# Side-chain replacements in a nanobody modelled against a glutaredoxin domain-containing protein

The target was a glutaredoxin domain-containing protein from Clostridiaceae.

Target sequence: MKYLLITSKGCNRCEIAKKLLEENGMEFKEVDAFSPEGIDAILTYNTNTNPAIIDTINKRVYSISEFREFIRLKNI

Starting nanobody, numbered sequentially along the chain: QVQLVETGGGLVQPGGSLKLSCAASGSISGVNVMGWYRQAPGKQRELVATMESDGVIYSEDSVKGRFTISRDNAKNTVYLQMNSLKPEDTAVYYCNALFAGGGFRPYWGQGTQVTVSS

Predicted starting complex, target first:
Amino acid sequence: MKYLLITSKGCNRCEIAKKLLEENGMEFKEVDAFSPEGIDAILTYNTNTNPAIIDTINKRVYSISEFREFIRLKNI
Amino acid sequence: QVQLVETGGGLVQPGGSLKLSCAASGSISGVNVMGWYRQAPGKQRELVATMESDGVIYSEDSVKGRFTISRDNAKNTVYLQMNSLKPEDTAVYYCNALFAGGGFRPYWGQGTQVTVSS
């Protein structure tokens, strides 16, 4: 599993992030931000975006807009 | 912004009890999860217990049944009741608060020393 999708209840944009990953065929695990695993990920990667898309291999954090741009650049 | 100050640490004999407090300088009414971590000399900081705003609690297996996290919103304070203390519980205990507005915002206290020794 390459990506973690950090989500939380009450998150307005979390379904958007999930669809973005699914539509682009990304292997990911959805993790509740407030679970022990989610908190550990937030602290480890210094995550300051909500929701957060974490590339665990390259150790990089994306917001939704950053991930869209990453996908766009990857396809040119 | 929120500042966190831990109190209640000290020296206690094995089998004893302590209650740690974490007082916040600002309101914690919007906090999404509060937690306690500990770090023993020469070891990595480890999770002890967390409490979500809806009351969901998680505890590390080594402290289950012995430690209880609680909070008092009127006092802007979170607590860790520690019973049946063992020498391996010796560590600096840190309070953490996590807010999840437009972005995740963690805050840490400075820590309080707990020493369990005869």
């Amino acid at each position: 599993m390459k990506y973690l999708l950090i989500t939380s209840k009450g998150c307005n944009r979390c379904e958007i992030a999930k669809k973005l990953l699914e539509e682009n065929g990304m292997e990911f695990k959805e993790v509740d931000a407030f679970s022990p695993e989610g908190i550990d990920a937030i602290l480890t990667y210094n995550t300051n975006t909500n929701p957060a898309i974490i590339d665990t291999i390259n150790k990089r954090v994306y917001s939704i807009s950053e991930f869209r741009e990453f996908i766009r650049l990857k396809n040119i | 912004q929120v500042q966190l100050v831990e109190t209640g640490g000290g020296l206690v004999q094995p089998g004893g009890s302590l209650k740690l407090s974490c007082a916040a300088s600002g309101s914690i009414s919007g906090v999404n999860v509060m937690g306690w971590y500990r770090q023993a000399p020469g070891k990595q900081r480890e999770l002890v217990a967390t409490m979500e705003s809806d009351g969901v609690i998680y505890s590390e297996d080594s402290v289950k049944g012995r430690f209880t996290i609680s909070r008092d919103n009127a006092k802007n304070t979170v607590y860790l009741q520690m019973n049946s203390l063992k020498p391996e519980d010796t560590a600096v205990y840190y309070c953490n608060a996590l807010f999840a507005g437009g972005g995740f915002r963690p805050y840490w206290g400075q820590g309080t020393q707990v020493t369990v020794s005869s």

All structures and outcomes below were computed from a model and remain unverified by experiment.

(1) With arginine in place of Gly103 in the nanobody's CDR3, predicted binding was essentially unchanged. Glycine had only grazed target Asn48, Thr49 and Asn50. Arginine packed against Asn48, but binder Ala100 lost its backbone hydrogen bond to Asn50. The starting design remained the template, the best design so far and the basis for the next variant.

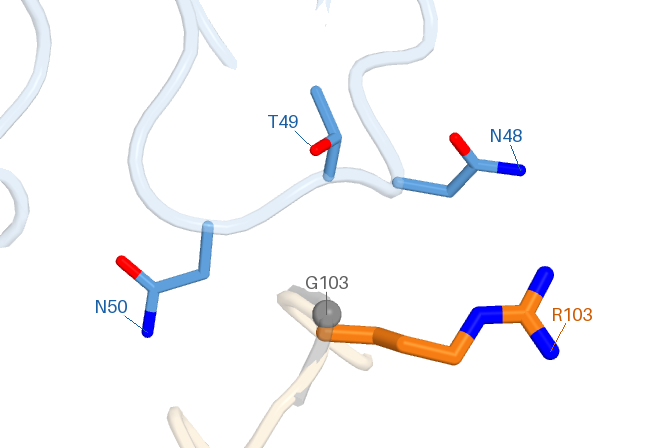
Arginine (orange) in place of binder Gly103 (gray), with target Asn48, Thr49 and Asn50 (blue). These views use one predicted model apiece and draw its polar contacts as dashes; the discussion ignores those that don't recur across predictions.

(2) Glycine in place of Phe104 in CDR3 was predicted to weaken binding greatly. The phenyl ring had lain against target Ile6, Ala33, Ile42, Thr47, Thr49 and Asn50, and without it the nanobody could not be placed reliably. The ring probably served as a hydrophobic anchor, and it was retained.

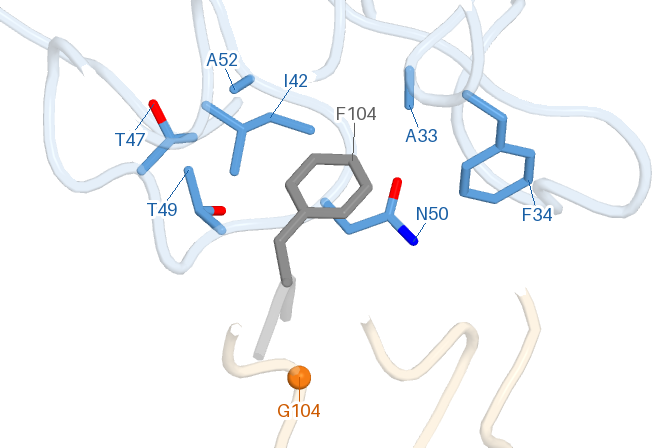
Glycine in place of Phe104, laid onto the template's pose, with target residues including Ala33, Ile42, Thr47 and Asn50.

(3) Predicted affinity rose with valine in place of Pro106 in CDR3. Both residues packed against Leu43 in a target helix, so the contacts alone did not explain the gain. Valine may have fitted the leucine better or freed a backbone that proline had constrained. This variant became the template.

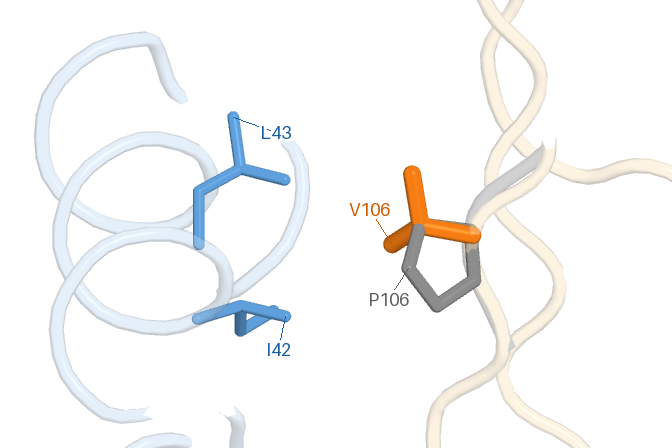
Valine in place of Pro106, with target Ile42 and Leu43.

(4) Arginine in place of Tyr58 in CDR2 was predicted to impair binding. Tyrosine had rested on target Pro36, whereas arginine formed a salt bridge with Asp32 and packed against Ser35. Elsewhere, binder Val31, Leu98 and Gly102 gained contacts, while Asn32 and Tyr37 lost theirs with target Phe34 and Leu43, respectively. The ion pair apparently could not compensate for the lost packing, and tyrosine stayed.

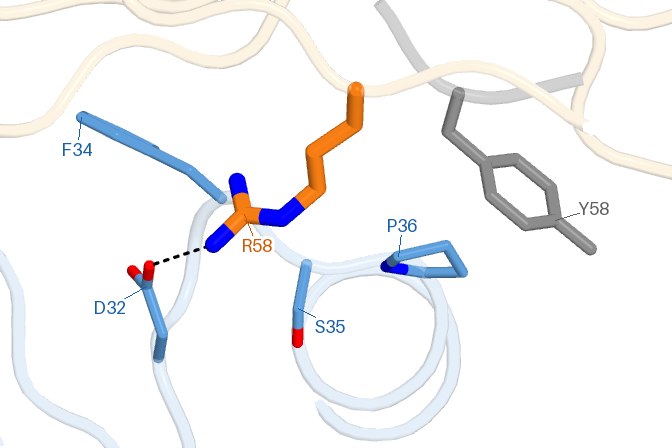
Arginine in place of Tyr58, with target Asp32, Phe34, Ser35 and Pro36.

(5) Predicted affinity fell sharply with serine in place of Asn32 in CDR1. Asparagine had packed against Phe34 in a target loop, while the shorter serine made no lasting contact with the target. That loss alone did not clearly account for so large an effect. The template was kept.

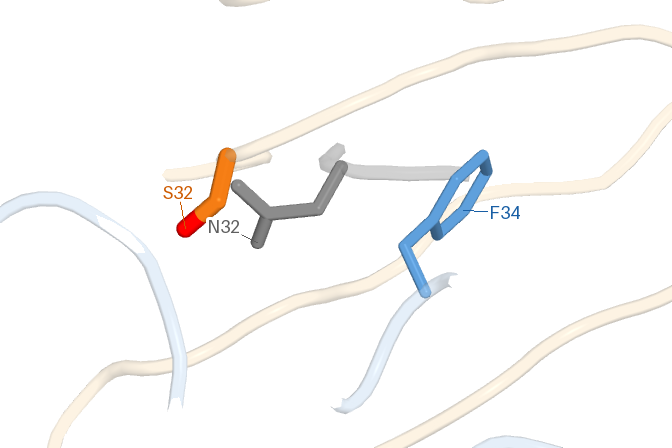
Serine in place of Asn32, with target Phe34.

(6) For threonine in place of Tyr58, the predicted effect was negative. Threonine gave up the contact with target Pro36 and found no stable substitute, and binder Val31 took over from Asn32 against target Phe34. Both replacements of Tyr58 had thus left Pro36, suggesting that an aromatic face suited the proline ring. Tyrosine was again retained.

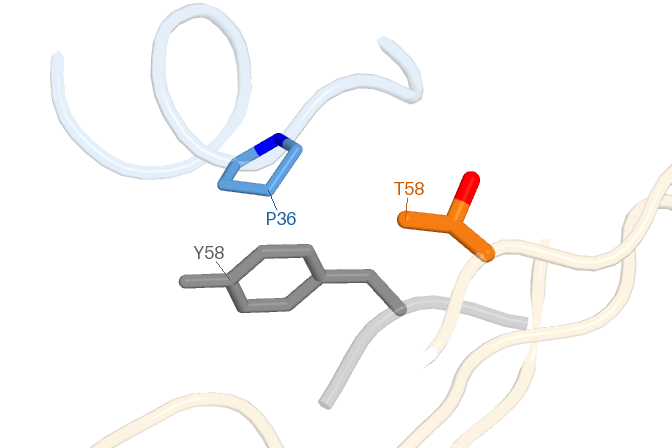
Threonine in place of Tyr58, with target Pro36.

(7) Phenylalanine in place of Leu98 in CDR3 reduced predicted binding. It preserved leucine's contacts with target Phe34 and Ile42 and also reached Ala33, while binder Val33 and Phe104 picked up target Ile39 and Asn48, respectively. Despite these additions, the rigid ring may have fitted the space less well. Leucine stayed.

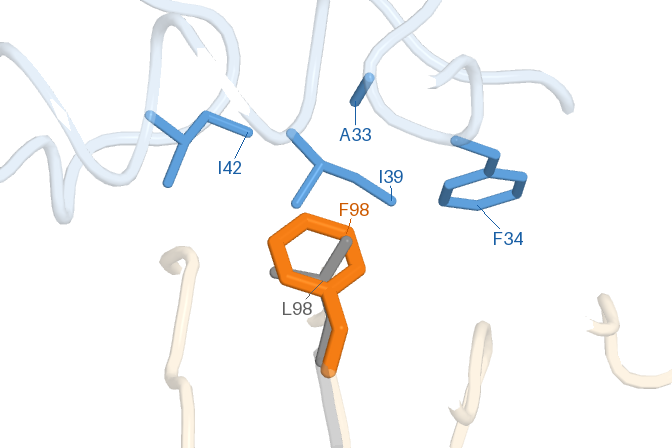
Phenylalanine in place of Leu98, with target Ala33, Phe34, Ile39 and Ile42.

(8) Glutamine in place of Glu52 in CDR2 was predicted to strengthen binding. Glutamate had formed a salt bridge with target Lys9 but also lay near the negatively charged Asp32. Glutamine kept the packing against target Phe34 and added a hydrogen bond to its backbone. This bond and the relief of repulsion probably outweighed the lost salt bridge. The variant, carrying Gln52 and Val106, became the template.

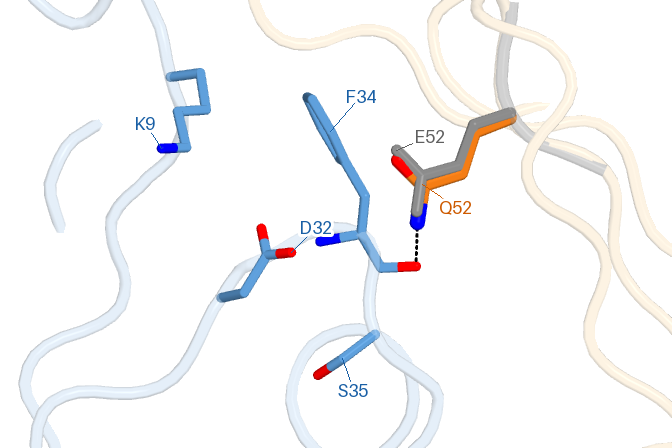
Glutamine in place of Glu52, with target Lys9, Asp32, Phe34 and Ser35.

(9) With isoleucine in place of Asn32, predicted binding was greatly reduced. Isoleucine still packed against target Phe34, but binder Leu98 no longer did. A hydrophobic contact at position 32 was evidently not sufficient, and the branched side chain may have disturbed the arrangement around the ring. The replacement was discarded.

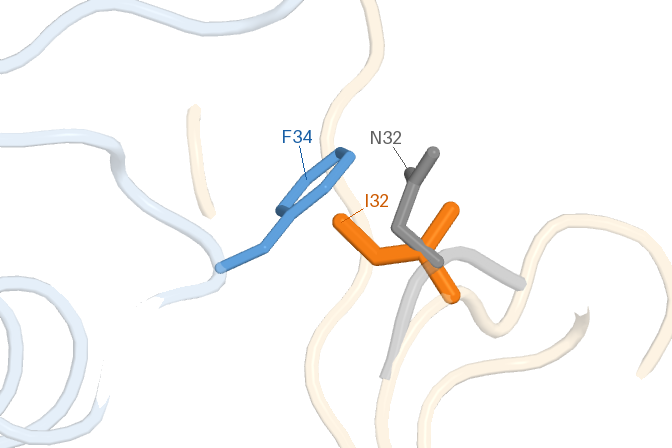
Isoleucine in place of Asn32, with target Phe34.

(10) Predicted affinity fell with isoleucine in place of Leu98. The isomer packed against target Ile39 instead of Phe34 and Ile42, and binder Gly102 gained a backbone hydrogen bond with target Asn50. Since the two side chains are alike in size and hydrophobicity, the position of the branch probably mattered. The template was unaltered.

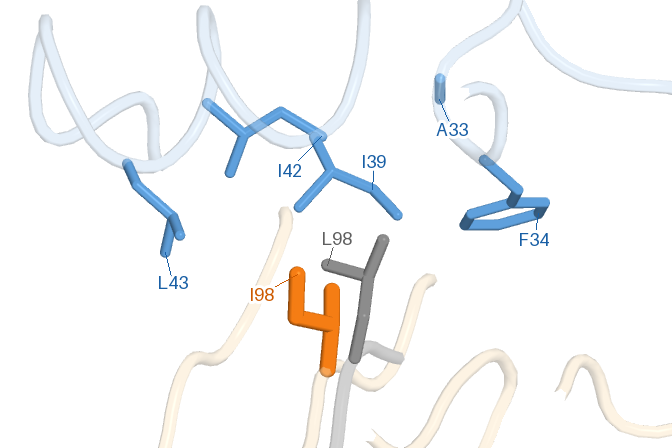
Isoleucine in place of Leu98, with target Ala33, Phe34, Ile39, Ile42 and Leu43.

(11) Glutamate in place of Leu98 was predicted to impair binding severely. Leucine had packed against target Phe34 and Ile42, but the glutamate variant yielded no dependable binding arrangement. Burying a carboxylate among such nonpolar groups would likely cost it water without supplying a partner. Leucine was kept.

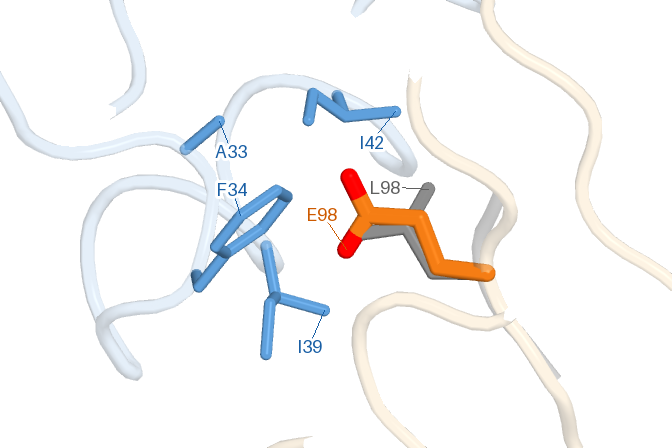
Glutamate in place of Leu98, laid onto the template's pose, with target Ala33, Phe34, Ile39 and Ile42.

(12) Histidine in place of Gly102 in CDR3 left predicted binding about the same. Glycine had just brushed target Asn50, whereas histidine formed a backbone-to-backbone hydrogen bond with it. Binder Phe104 meanwhile lost contact with target Thr47. The imidazole ring itself seemed to contribute little, and the replacement was not adopted.

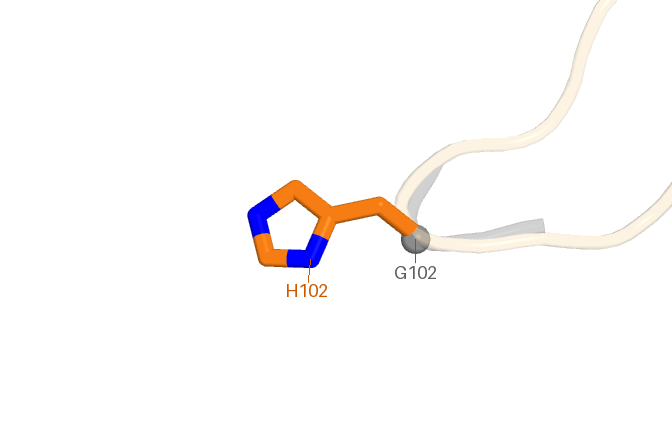
Histidine in place of Gly102, with no target residue near enough to be drawn.

(13) Arginine in place of Gly103, now on the template carrying Gln52 and Val106, had a neutral predicted effect. It again exchanged glycine's glancing contacts for packing against target Asn48, and this time binder Phe104 gained a backbone hydrogen bond with that residue. These additions brought no evident benefit, so glycine remained.

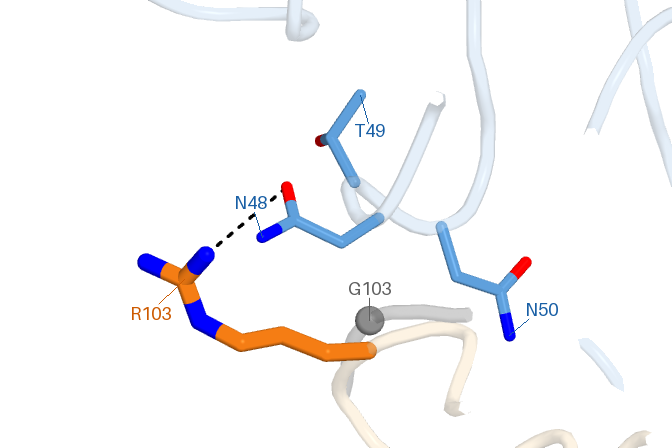
Arginine in place of Gly103 on the updated template, with target Asn48, Thr49 and Asn50.

(14) With alanine in place of Gly102, predicted affinity hardly moved. Like histidine, alanine turned a marginal contact with target Asn50 into a hydrogen bond between backbones. Similar results from such different residues suggested that the side chain here lay outside the interface. The template was retained.

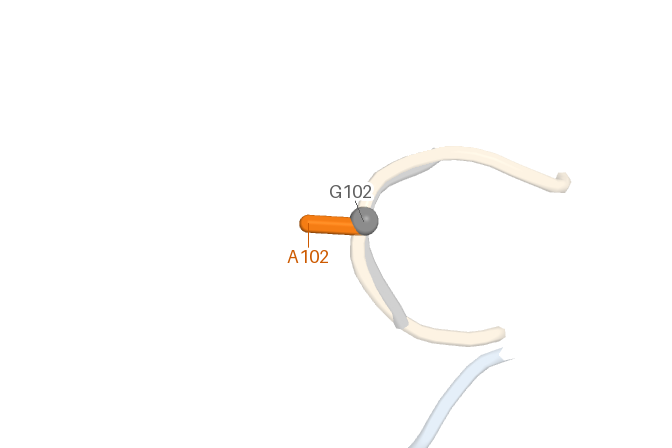
Alanine in place of Gly102, with no target residue close enough to appear.

(15) Threonine in place of Gly103 made no appreciable difference to predicted binding. It packed against target Asn48, which glycine had only skimmed. Small, polar and charged residues had now performed alike here, as might be expected at an exposed edge of the interface. Threonine was not carried forward.

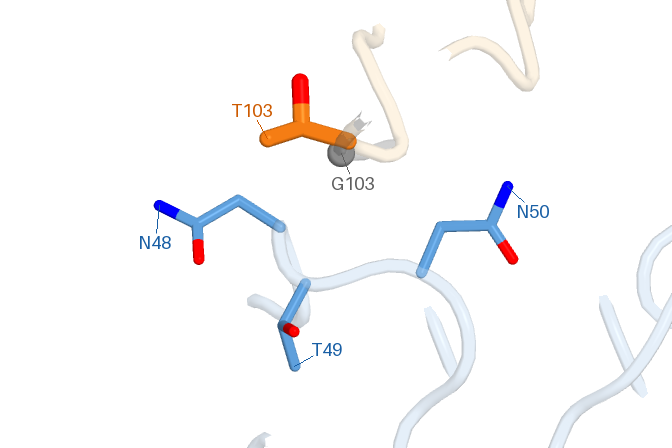
Threonine in place of Gly103, with target Asn48, Thr49 and Asn50.

(16) For threonine in place of Ala100 in CDR3, the predicted effect was strongly negative. Threonine kept alanine's contact with target Phe34, reached Ser8 and made a backbone hydrogen bond to Asn50. However, the hydrogen bonds from binder Gln52 to Phe34 and from binder Gly101 to Asn50 both disappeared. The extra bulk probably displaced these neighbors, and alanine stayed.

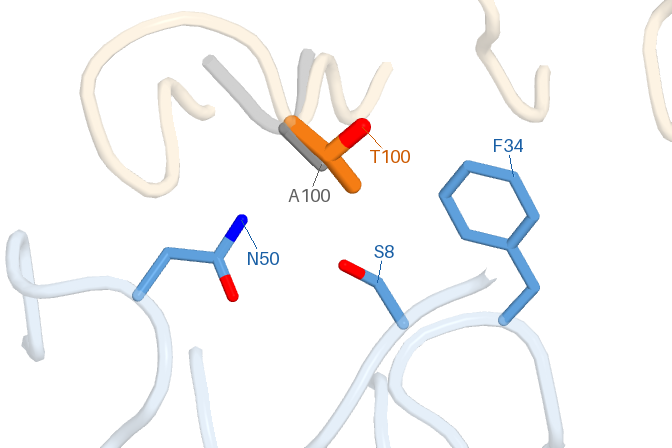
Threonine in place of Ala100, with target Ser8, Phe34 and Asn50.

(17) Tyrosine in place of Asn32 left predicted binding roughly unchanged. Unlike asparagine, it scarcely met target Phe34, and binder Gln52 lost its hydrogen bond there. In possible compensation, binder Val31 packed against Phe34, Leu98 reached target Ile39, and Phe104 formed a backbone hydrogen bond with target Asn48. Direct packing on Phe34 therefore could not explain which residues position 32 tolerated. Asparagine was kept.

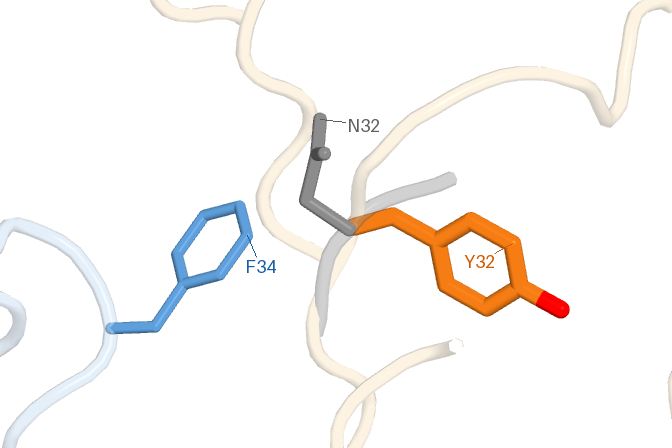
Tyrosine in place of Asn32, with target Phe34.

(18) Methionine in place of Leu98 was predicted to weaken binding. It added target Ile39 and Leu43 to leucine's contacts with Phe34 and Ile42, while binder Phe104 gained target Phe34 and lost Thr47. As with phenylalanine, wider contact did not help, suggesting that leucine's particular shape suited the site. The template stood.

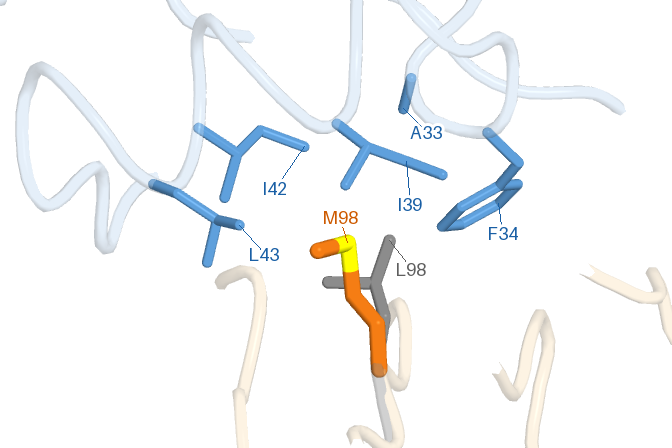
Methionine in place of Leu98, with target Ala33, Phe34, Ile39, Ile42 and Leu43.

The best design overall was variant 8, with glutamine in place of Glu52 and valine in place of Pro106. Its predicted binding was greatly improved over the start, although its interface was modelled with only moderate confidence.

Final sequence: QVQLVETGGGLVQPGGSLKLSCAASGSISGVNVMGWYRQAPGKQRELVATMQSDGVIYSEDSVKGRFTISRDNAKNTVYLQMNSLKPEDTAVYYCNALFAGGGFRVYWGQGTQVTVSS

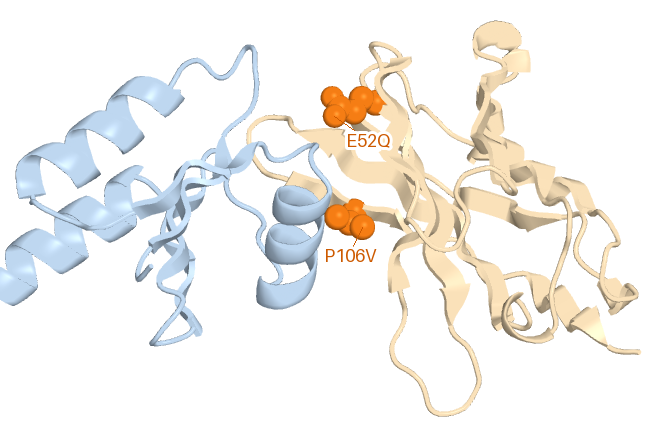
The final complex, with the target in pale blue, the nanobody in pale orange, and the Gln52 and Val106 side chains as orange spheres.

The predictions favored a binder that closely fitted target Phe34 and the nonpolar helical surface of Pro36, Ile39, Ile42 and Leu43. They called for an aromatic anchor at binder position 104, leucine at 98 against Phe34 and Ile42, and a small alanine at 100, beside the backbone hydrogen bond from Gly101 to target Asn50. Tyrosine was preferred at 58 over target Pro36, and valine at 106 against Leu43, which framework Tyr37 and Trp108 also contacted. At 52, near target Asp32, a neutral amide bonding to the Phe34 backbone was favored over an acid. Position 32 accepted asparagine or tyrosine, while the replacements at 102 and 103 mattered little.

The changes most strongly disfavored by the predictions were removal of the ring at 104, a negative charge at 98, added bulk at 100, and serine or isoleucine at 32. Extra contacts or a new salt bridge did not by themselves raise predicted affinity.